Researcher: The target is 2-amino-4-hydroxy-6-hydroxymethyldihydropteridine pyrophosphokinase from Planctomycetota, perhaps just one domain of it: MSAEKTLNTKVEAHEFVAIALGSNMGDRMELLRRALRAIIDQGVLTDIRASKVYETIAVGERAGGHFLNAVVAGRCTLAPQDVLAACMRVEQSLGRNRAREGQGGPRTIDLDVLFYGRREVRESGLILPHPRMFTRVFVLQPLADIAGDLVLPTQKDSVHFLLASLDQRAVGTCVGMLDC
The starting binder is a 67-residue minibinder: SEVEELLRFVETEPLSAEEIRERHREVIRMLSAVRRGDRESFGLSPEEARLYREIADVLIKKYKALQ

Structure prediction before any mutation:
């Protein structure tokens, strides 16, 4: 039972995976940082790149307050459904209560899987790349910090160009760094 | 160099939105080969890669100005 499987020959089985983080209630920055810490501690992502944090006004999408949004990405050896399950556990550990969410929920933290390598994933409850990411400034702006040149499946243009093609009045204001 | 001439061209010449998009796609393709570390594909020097990144940035600025 040597540890030879921990070394160079095993590393090839990984994908570059990105997760969007959002919070509009409570200590929003602290919730984002704790979410990043949990992603790291659960081994979901390694070699992590984290975006700046942007504040946006979520007027047209059901929000009563300002969101903080960020994106993290890194190496991932988990299967797509295991990434989703990990995100759900992180949300639950940070006090997300889906039965109370909507208006007036006690806390909101959202983790969305954005993409899984260059693969198109269509499984129960999981479609990747996330079908709505390409029209969401609050996703594309932070993603461009760490993967602006990336061209995702179903797209011909880079993340940065897609962002540039959206209404620039929707861009958020940088309010800090997402460090852990 | 030819990449330096391209940078000056994109900085100074008016370009349509479609021309900007197509040139940006080409630049991103070139830069993607460097990111993978595949020197045999394109063989960009570090200076050429830096210049292509500058070109990509100029194209983005010009595209935004057309909106």
């Amino acid at each position: 039972m040597s540890a030879e499987k921990t070394l160079n020959t095993k590393v090839e089985a990984h994908e570059f995976v990105a997760i969007a983080l959002g919070s509009n209630m409570g200590d929003r920055m602290e919730l984002l940082r704790r979410a990043l810490r949990a992603i790291i501690d659960q081994g979901v992502l390694t070699d992590i790149r984290a975006s700046k944090v942007y504040e946006t006004i979520a007027v047209g999408e059901r929000a009563g307050g300002h969101f903080l949004n960020a994106v993290v990405a890194g190496r991932c050896t988990l299967a797509p459904q295991d990434v989703l399950a990990a995100c759900m556990r992180v949300e639950q550990s940070l006090g997300r209560n889906r039965a109370r969410e909507g208006q007036g929920g006690p806390r909101t933290i959202d983790l969305d899987v954005l993409f899984y390598g260059r693969r198109e994933v269509r499984e129960s409850g999981l479609i990747l790349p996330h079908p709505r990411m390409f029209t969401r400034v609050f996703v594309l702006q932070p993603l461009a910090d760490i993967a602006g040149d990336l061209v995702l499946p179903t797209q011909k243009d880079s993340v940065h160009f897609l962002l540039a093609s959206l209404d620039q009045r929707a861009v958020g204001t940088c309010v800090g760094m997402l460090d852990c | 160099s030819e990449v330096e001439e391209l940078l000056r061209f994109v900085e100074t010449e008016p370009l349509s939105a479609e021309e900007i998009r197509e040139r940006h796609r080409e630049v991103i393709r070139m830069l993607s080969a460097v990111r993978r570390g595949d020197r045999e594909s394109f063989g960009l020097s570090p200076e050429e890669a830096r210049l292509y990144r500058e070109i990509a940035d100029v194209l983005i600025k010009k595209y935004k100005a057309l909106q």
Where does it sit?

Modeller: On a patch where a target loop carrying Asp149, Lys156, Asp157 and Ser158 runs into a helix with His160, Phe161, Ala164 and Ser165. From the binder's helix 2, Arg21 and Arg25 pair with Asp157, Arg35 pairs with Asp149, and His24 and Ile28 make packing contacts. From helix 3, Arg53 also pairs with Asp149, while Ile60, Tyr63 and Lys64 lie along the target's helix. Gln67, at the tail, hydrogen-bonds to the backbone of Ala164. Structures and outcomes here are all computed; no laboratory measurement of binding supports them.

Researcher: Quick sanity check on histidine 24 to tryptophan with glutamine 67 to histidine: gain, loss, or wash?

Modeller: Loss, and a large one, by prediction. His24 rests on the target's Phe161, and Gln67 touches Ser165 besides its hydrogen bond. With both replaced, the model finds no placement it can trust. Perhaps the bulkier tryptophan fits poorly, but the pair can't be separated. The working design stays as it was.

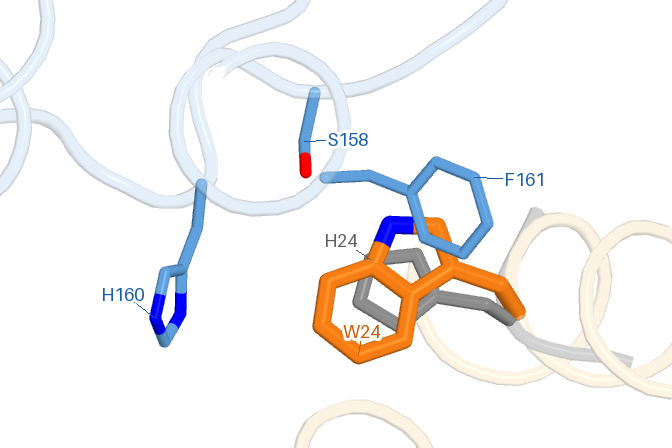
Binder histidine 24 to tryptophan, laid onto the earlier pose, near target Ser158, His160 and Phe161; the old side chain is gray, the new one orange and the target's residues blue. Only one of the repeated predictions is pictured each time, with dashes for its possible hydrogen bonds; the text counts only contacts that most of the models share.

Researcher: Would arginine 25 to tryptophan plus isoleucine 60 to leucine be a step backward for this binder?

Modeller: Yes, predicted binding worsens a lot. Arg25 packs on the target's Lys156 and pairs with Asp157; Ile60 packs on His160, Phe161 and Ala164. The new pair gives no reliable pose. Tryptophan has no charge to offer Asp157, which is a likely part of the problem, though leucine's share is unknown. We keep the original residues.

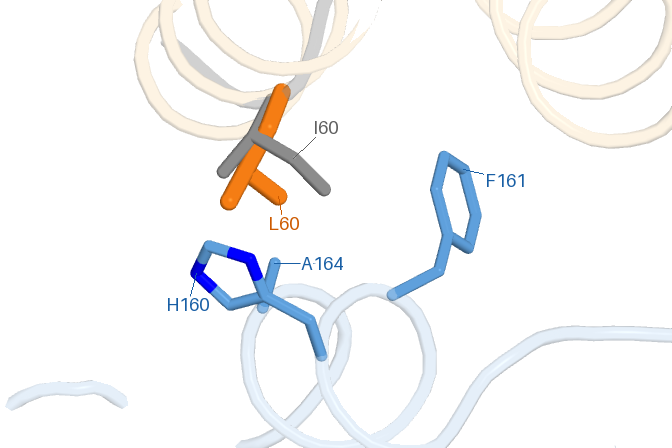
Binder isoleucine 60 to leucine, laid onto the earlier pose, beside target His160, Phe161 and Ala164.

Researcher: Assume histidine 24 to phenylalanine and isoleucine 60 to valine are introduced together. Is binding to the target predicted to drop?

Modeller: Yes, it's predicted to drop sharply. Both original side chains pack on Phe161, and with both swapped the modelled interface is no longer dependable. Valine is smaller than isoleucine and may fill the space less well, but that is only a guess while histidine 24 changes too. Neither swap is carried forward.

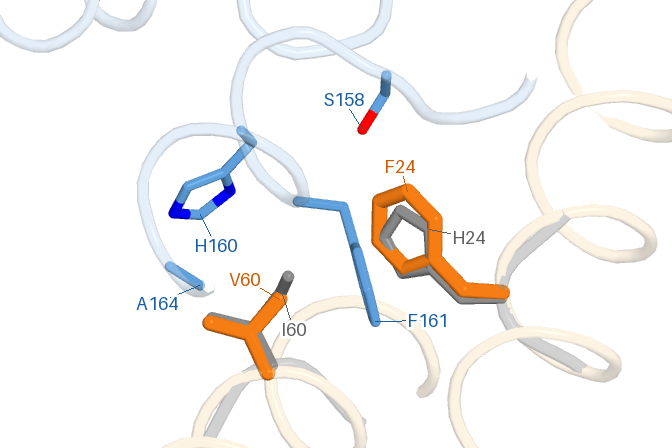
Binder histidine 24 to phenylalanine and isoleucine 60 to valine, laid onto the earlier pose, with target Ser158, His160, Phe161 and Ala164.

Researcher: When you have a moment, I would like to know how the variant with arginine 25 to methionine and isoleucine 60 to lysine compares with the working design in its affinity for the target.

Modeller: It falls short in the predictions, plainly though not drastically. The binder takes up a different pose: Met25 now packs on the target's His160, Leu163 and Ala164, and Lys60 pairs with Asp157 while still touching Phe161. So the charge pairing moves from position 25 to position 60, and that apparently doesn't make up for the lost arrangement. The working design remains unchanged.

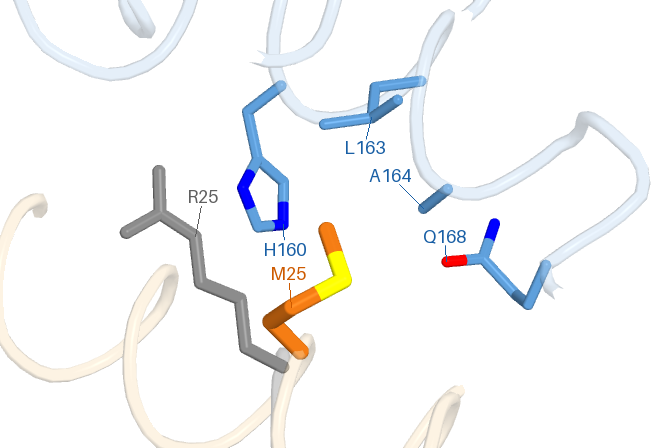
Binder arginine 25 to methionine in the new pose, with the old binder laid onto it, near target His160, Leu163, Ala164 and Gln168.

Researcher: Quick sanity check on valine 27 to threonine, on helix 2: gain, loss, or wash?

Modeller: Loss, a plain one, as modelled. Neither valine nor threonine has a steady contact with the target, so the interface doesn't explain it. Valine 27 stays.

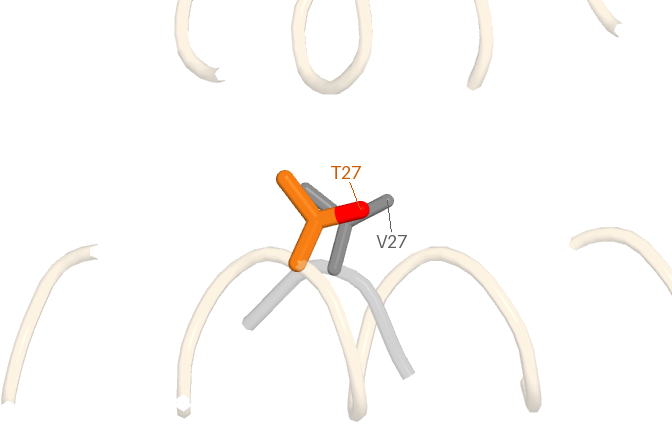
Binder valine 27 to threonine, with no target residue close enough to be drawn.

Researcher: Would arginine 25 to histidine, together with glutamine 67 to arginine, be a step backward?

Modeller: Yes, a big one, according to the predictions. The working design's Arg25 pairs with Asp157, and its Gln67 bonds to the backbone of Ala164. After the double swap, neither position has a trustworthy placement. Histidine is a weaker partner for an acid because it is often uncharged, which may contribute. Both swaps are dropped.

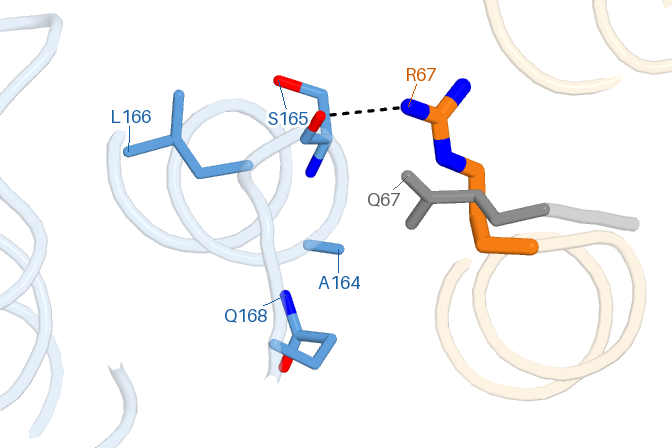
Binder glutamine 67 to arginine, near target Ala164, Ser165, Leu166 and Gln168.

Researcher: Assume arginine 35 to threonine and tyrosine 63 to tryptophan are introduced. Is binding predicted to drop?

Modeller: No, it's predicted to rise. Thr35 gives up the salt bridge to the target's Asp149 and finds no steady contact of its own. Trp63 keeps Tyr63's packing on Phe161, Ala164 and Ser165, and adds a hydrogen bond to Ser165. Tryptophan's larger aromatic surface plausibly suits this patch, but the two swaps arrive together, so neither earns the credit alone. Both join the working design.

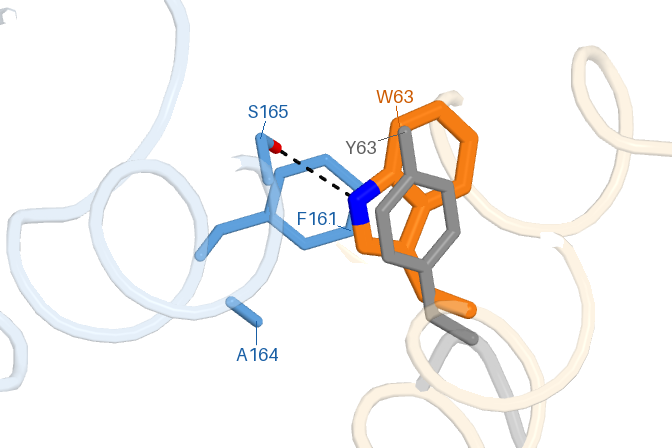
Binder tyrosine 63 to tryptophan, against target Phe161, Ala164 and Ser165.

Researcher: With Thr35 and Trp63 in place, I would like to know how isoleucine 28 to valine compares with the working design in its affinity for the target.

Modeller: It falls short, by a plain margin in the predictions. Ile28 packs on Asp149; Val28 packs on Ser158 instead. The smaller side chain may simply cover less, but the contacts show an exchange more than a clear loss. Isoleucine stays for now.

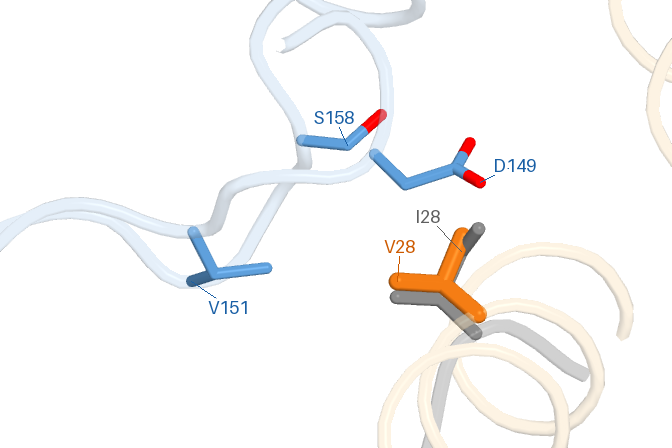
Binder isoleucine 28 to valine, near target Asp149, Val151 and Ser158.

Researcher: Quick sanity check on arginine 53 to lysine, over on helix 3: gain, loss, or wash?

Modeller: Loss, and a large one in the model's ranking. Oddly, the salt bridge to the target's Asp149 is there both before and after. The listed contacts don't account for the fall; they show only that keeping the positive charge isn't enough here. Arg53 is retained.

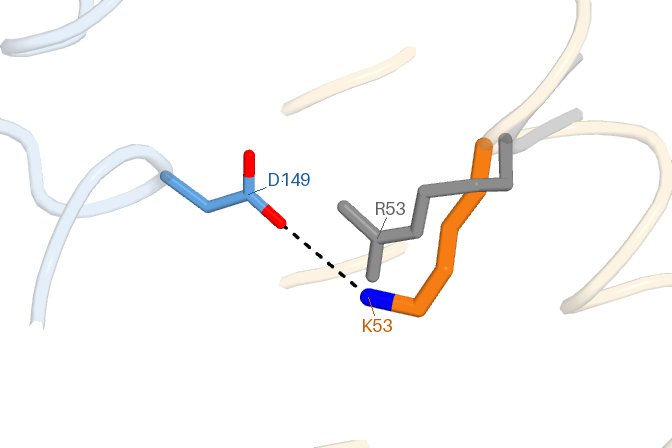
Binder arginine 53 to lysine, facing target Asp149.

Researcher: Would arginine 21 to asparagine be a step backward for this binder?

Modeller: Yes, predicted binding worsens greatly. Arg21 pairs with Asp157 and packs on Phe161. Asparagine is shorter and uncharged, so it can't replace that salt bridge, a likely reason that the model no longer settles on a firm pose. This is a single swap, so the fall belongs to position 21. Arginine stays.

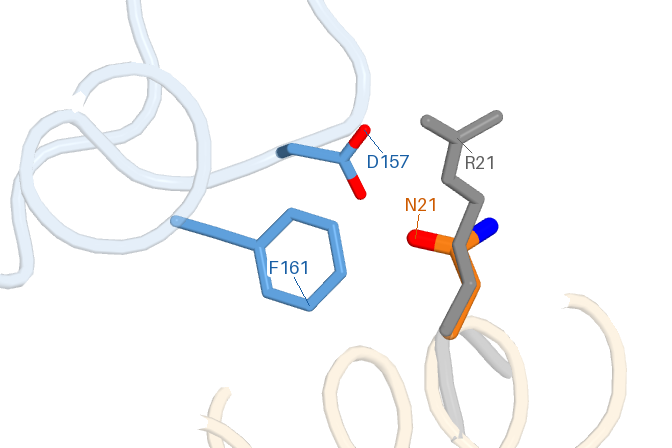
Binder arginine 21 to asparagine, laid onto the earlier pose, beside target Asp157 and Phe161.

Researcher: Assume arginine 21 to methionine and arginine 25 to histidine are introduced together. Is binding predicted to drop?

Modeller: Yes, predicted to drop heavily. The binder lands in a different pose, with Met21 on the target's Lys52 and Met177, and His25 on Arg49. Both salt bridges to Asp157 are gone, which probably matters, though the pair leaves each swap's share open. The working design keeps both arginines.

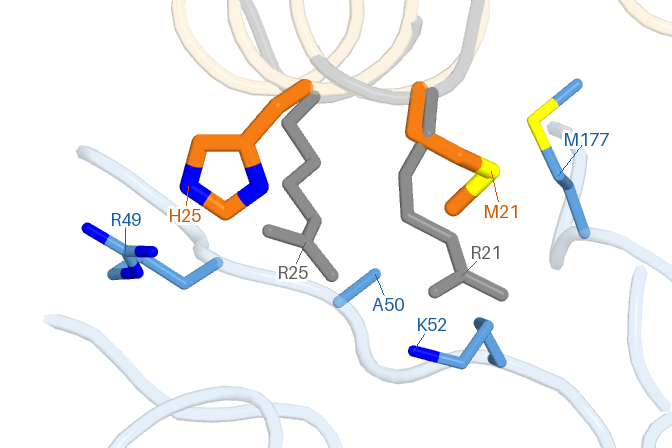
Binder arginine 21 to methionine and arginine 25 to histidine in the new pose, with the old binder laid onto it, near target Arg49, Ala50, Lys52 and Met177.

Researcher: When you have a moment, how does arginine 25 to phenylalanine, on its own, compare with the working design in affinity for the target?

Modeller: It falls far short, as predicted. Arg25 packs on Lys156 and pairs with Asp157, whereas Phe25 has no dependable placement. An uncharged ring can't answer the acid, the likeliest reason. Here position 25 is tested alone, and arginine holds its place.

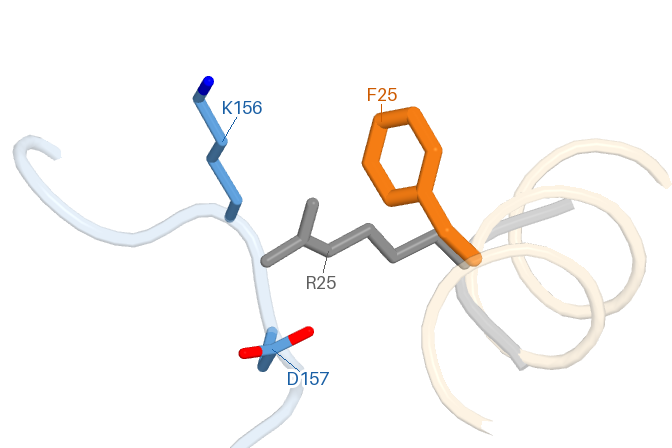
Binder arginine 25 to phenylalanine, laid onto the earlier pose, near target Lys156 and Asp157.

Researcher: Quick sanity check on glutamine 67 to serine: gain, loss, or wash?

Modeller: Wash, by prediction. In the current pose Gln67 only grazes Ala164 and Ser165, and the shorter Ser67 has no steady contact, so there was probably little to lose. With no gain to bank, glutamine stays.

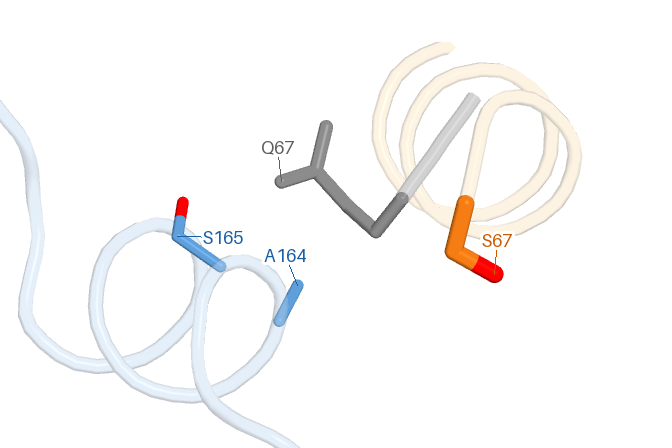
Binder glutamine 67 to serine, near target Ala164 and Ser165.

Researcher: Would isoleucine 28 to serine plus arginine 36 to phenylalanine be a step backward?

Modeller: No, a step forward in the predictions. Arg36 sits close to the target's Arg118, like charge against like charge; Phe36 packs on Phe16, Gly117, Arg118 and Leu150. Ser28 makes only slight contacts with Asp149, Val151 and Ser158. The pose shifts too: Leu31 gains Asp149, and Ser32 packs on Leu150 and bonds to the backbone of Val151, while Trp63 loses Ala164. Replacing a clashing charge with a greasy ring is a reasonable explanation, but serine 28 came along with it. Both swaps are carried forward.

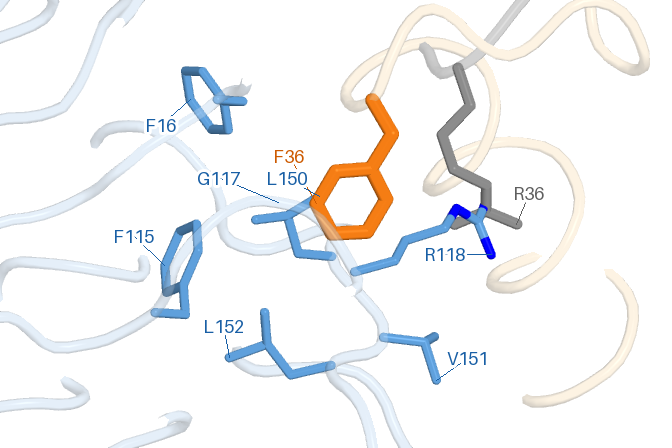
Binder arginine 36 to phenylalanine in the new pose, with the old binder laid onto it, among target Phe16, Phe115, Gly117, Arg118, Leu150, Val151 and Leu152.

Researcher: Assume threonine 35 to phenylalanine is introduced next. Is binding predicted to drop?

Modeller: No, it's predicted to rise again. In the shifted pose Thr35 packs on Phe16 and Leu150. Phe35 keeps those and adds Arg49, Ala147 and Asp149, and Trp63 regains Ala164. More aromatic surface against a partly greasy pocket is the likely benefit, and this swap stands alone. Phe35 enters the working design.

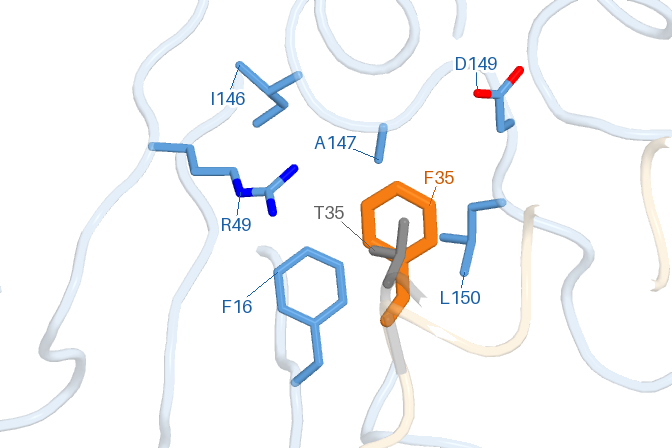
Binder threonine 35 to phenylalanine, among target Phe16, Arg49, Ile146, Ala147, Asp149 and Leu150.

Researcher: I would also like to know how serine 28 to alanine with phenylalanine 35 to proline compares with the working design in its affinity for the target.

Modeller: It falls short, plainly, in the predictions. Ala28 has the same slight contacts as Ser28, but Pro35 merely brushes Phe16 and Arg49. His24 gains packing and a hydrogen bond with Ser158, and Phe36 gains Phe16, yet these don't compensate. The lost aromatic surface at 35 is the probable cause, though both positions changed. Neither swap is kept.

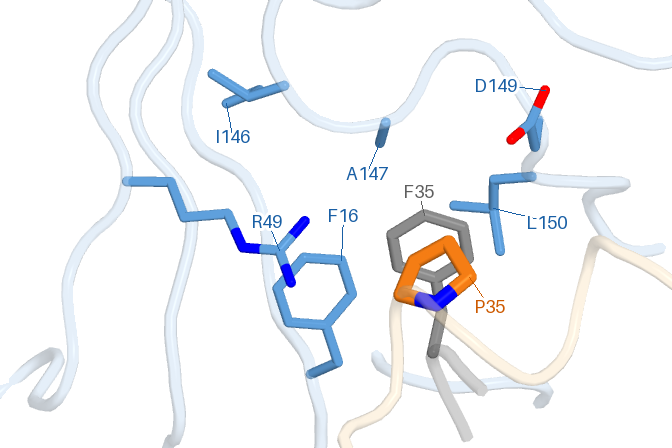
Binder phenylalanine 35 to proline, among target Phe16, Arg49, Ile146, Ala147, Asp149 and Leu150.

Researcher: So which design is the overall best?

Modeller: The one with Ser28, Phe35, Phe36 and Trp63, predicted to be far better than the start: SEVEELLRFVETEPLSAEEIRERHREVSRMLSAVFFGDRESFGLSPEEARLYREIADVLIKKWKALQ

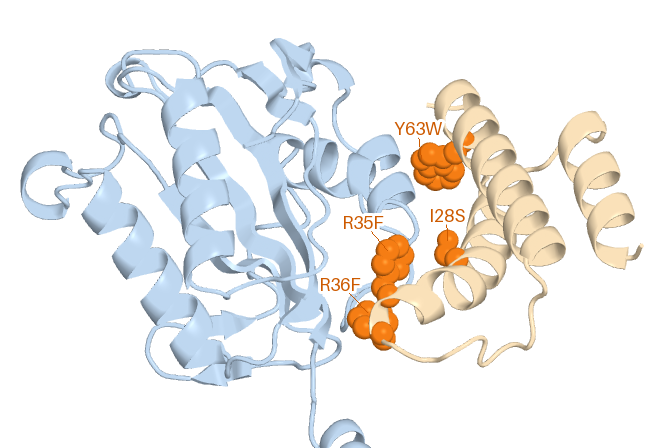
The whole final complex, target pale blue and binder pale orange, with the side chains that differ from the start as orange spheres.

Researcher: What does this target want from a binder, then?

Modeller: The predictions favor positive charge facing its acids. Arg21 and Arg25 meet Asp157, and losing either one alone is costly. Arg53 meets Asp149, and even lysine is a poor substitute, for reasons the contacts don't show.

They also favor aromatic side chains at 35 and 36, against Phe16, Leu150 and their neighbors. The case is firmest at 35, where phenylalanine beats threonine by itself; at 36 it is tied to serine 28. Avoid a positive charge at 36, near Arg118, and be wary of proline at 35. Tryptophan at 63 looks good on Phe161, Ala164 and Ser165, though it was tested only alongside a change at 35.

Keep Ile60 and His24 on Phe161: every replacement tried lost ground, but always in company. Position 28 is murkier, since valine alone hurt while serine arrived within a winning pair. Valine 27 is best left alone even without a contact, and position 67 tolerates serine. Whether any of this holds in a real binding experiment is still unknown.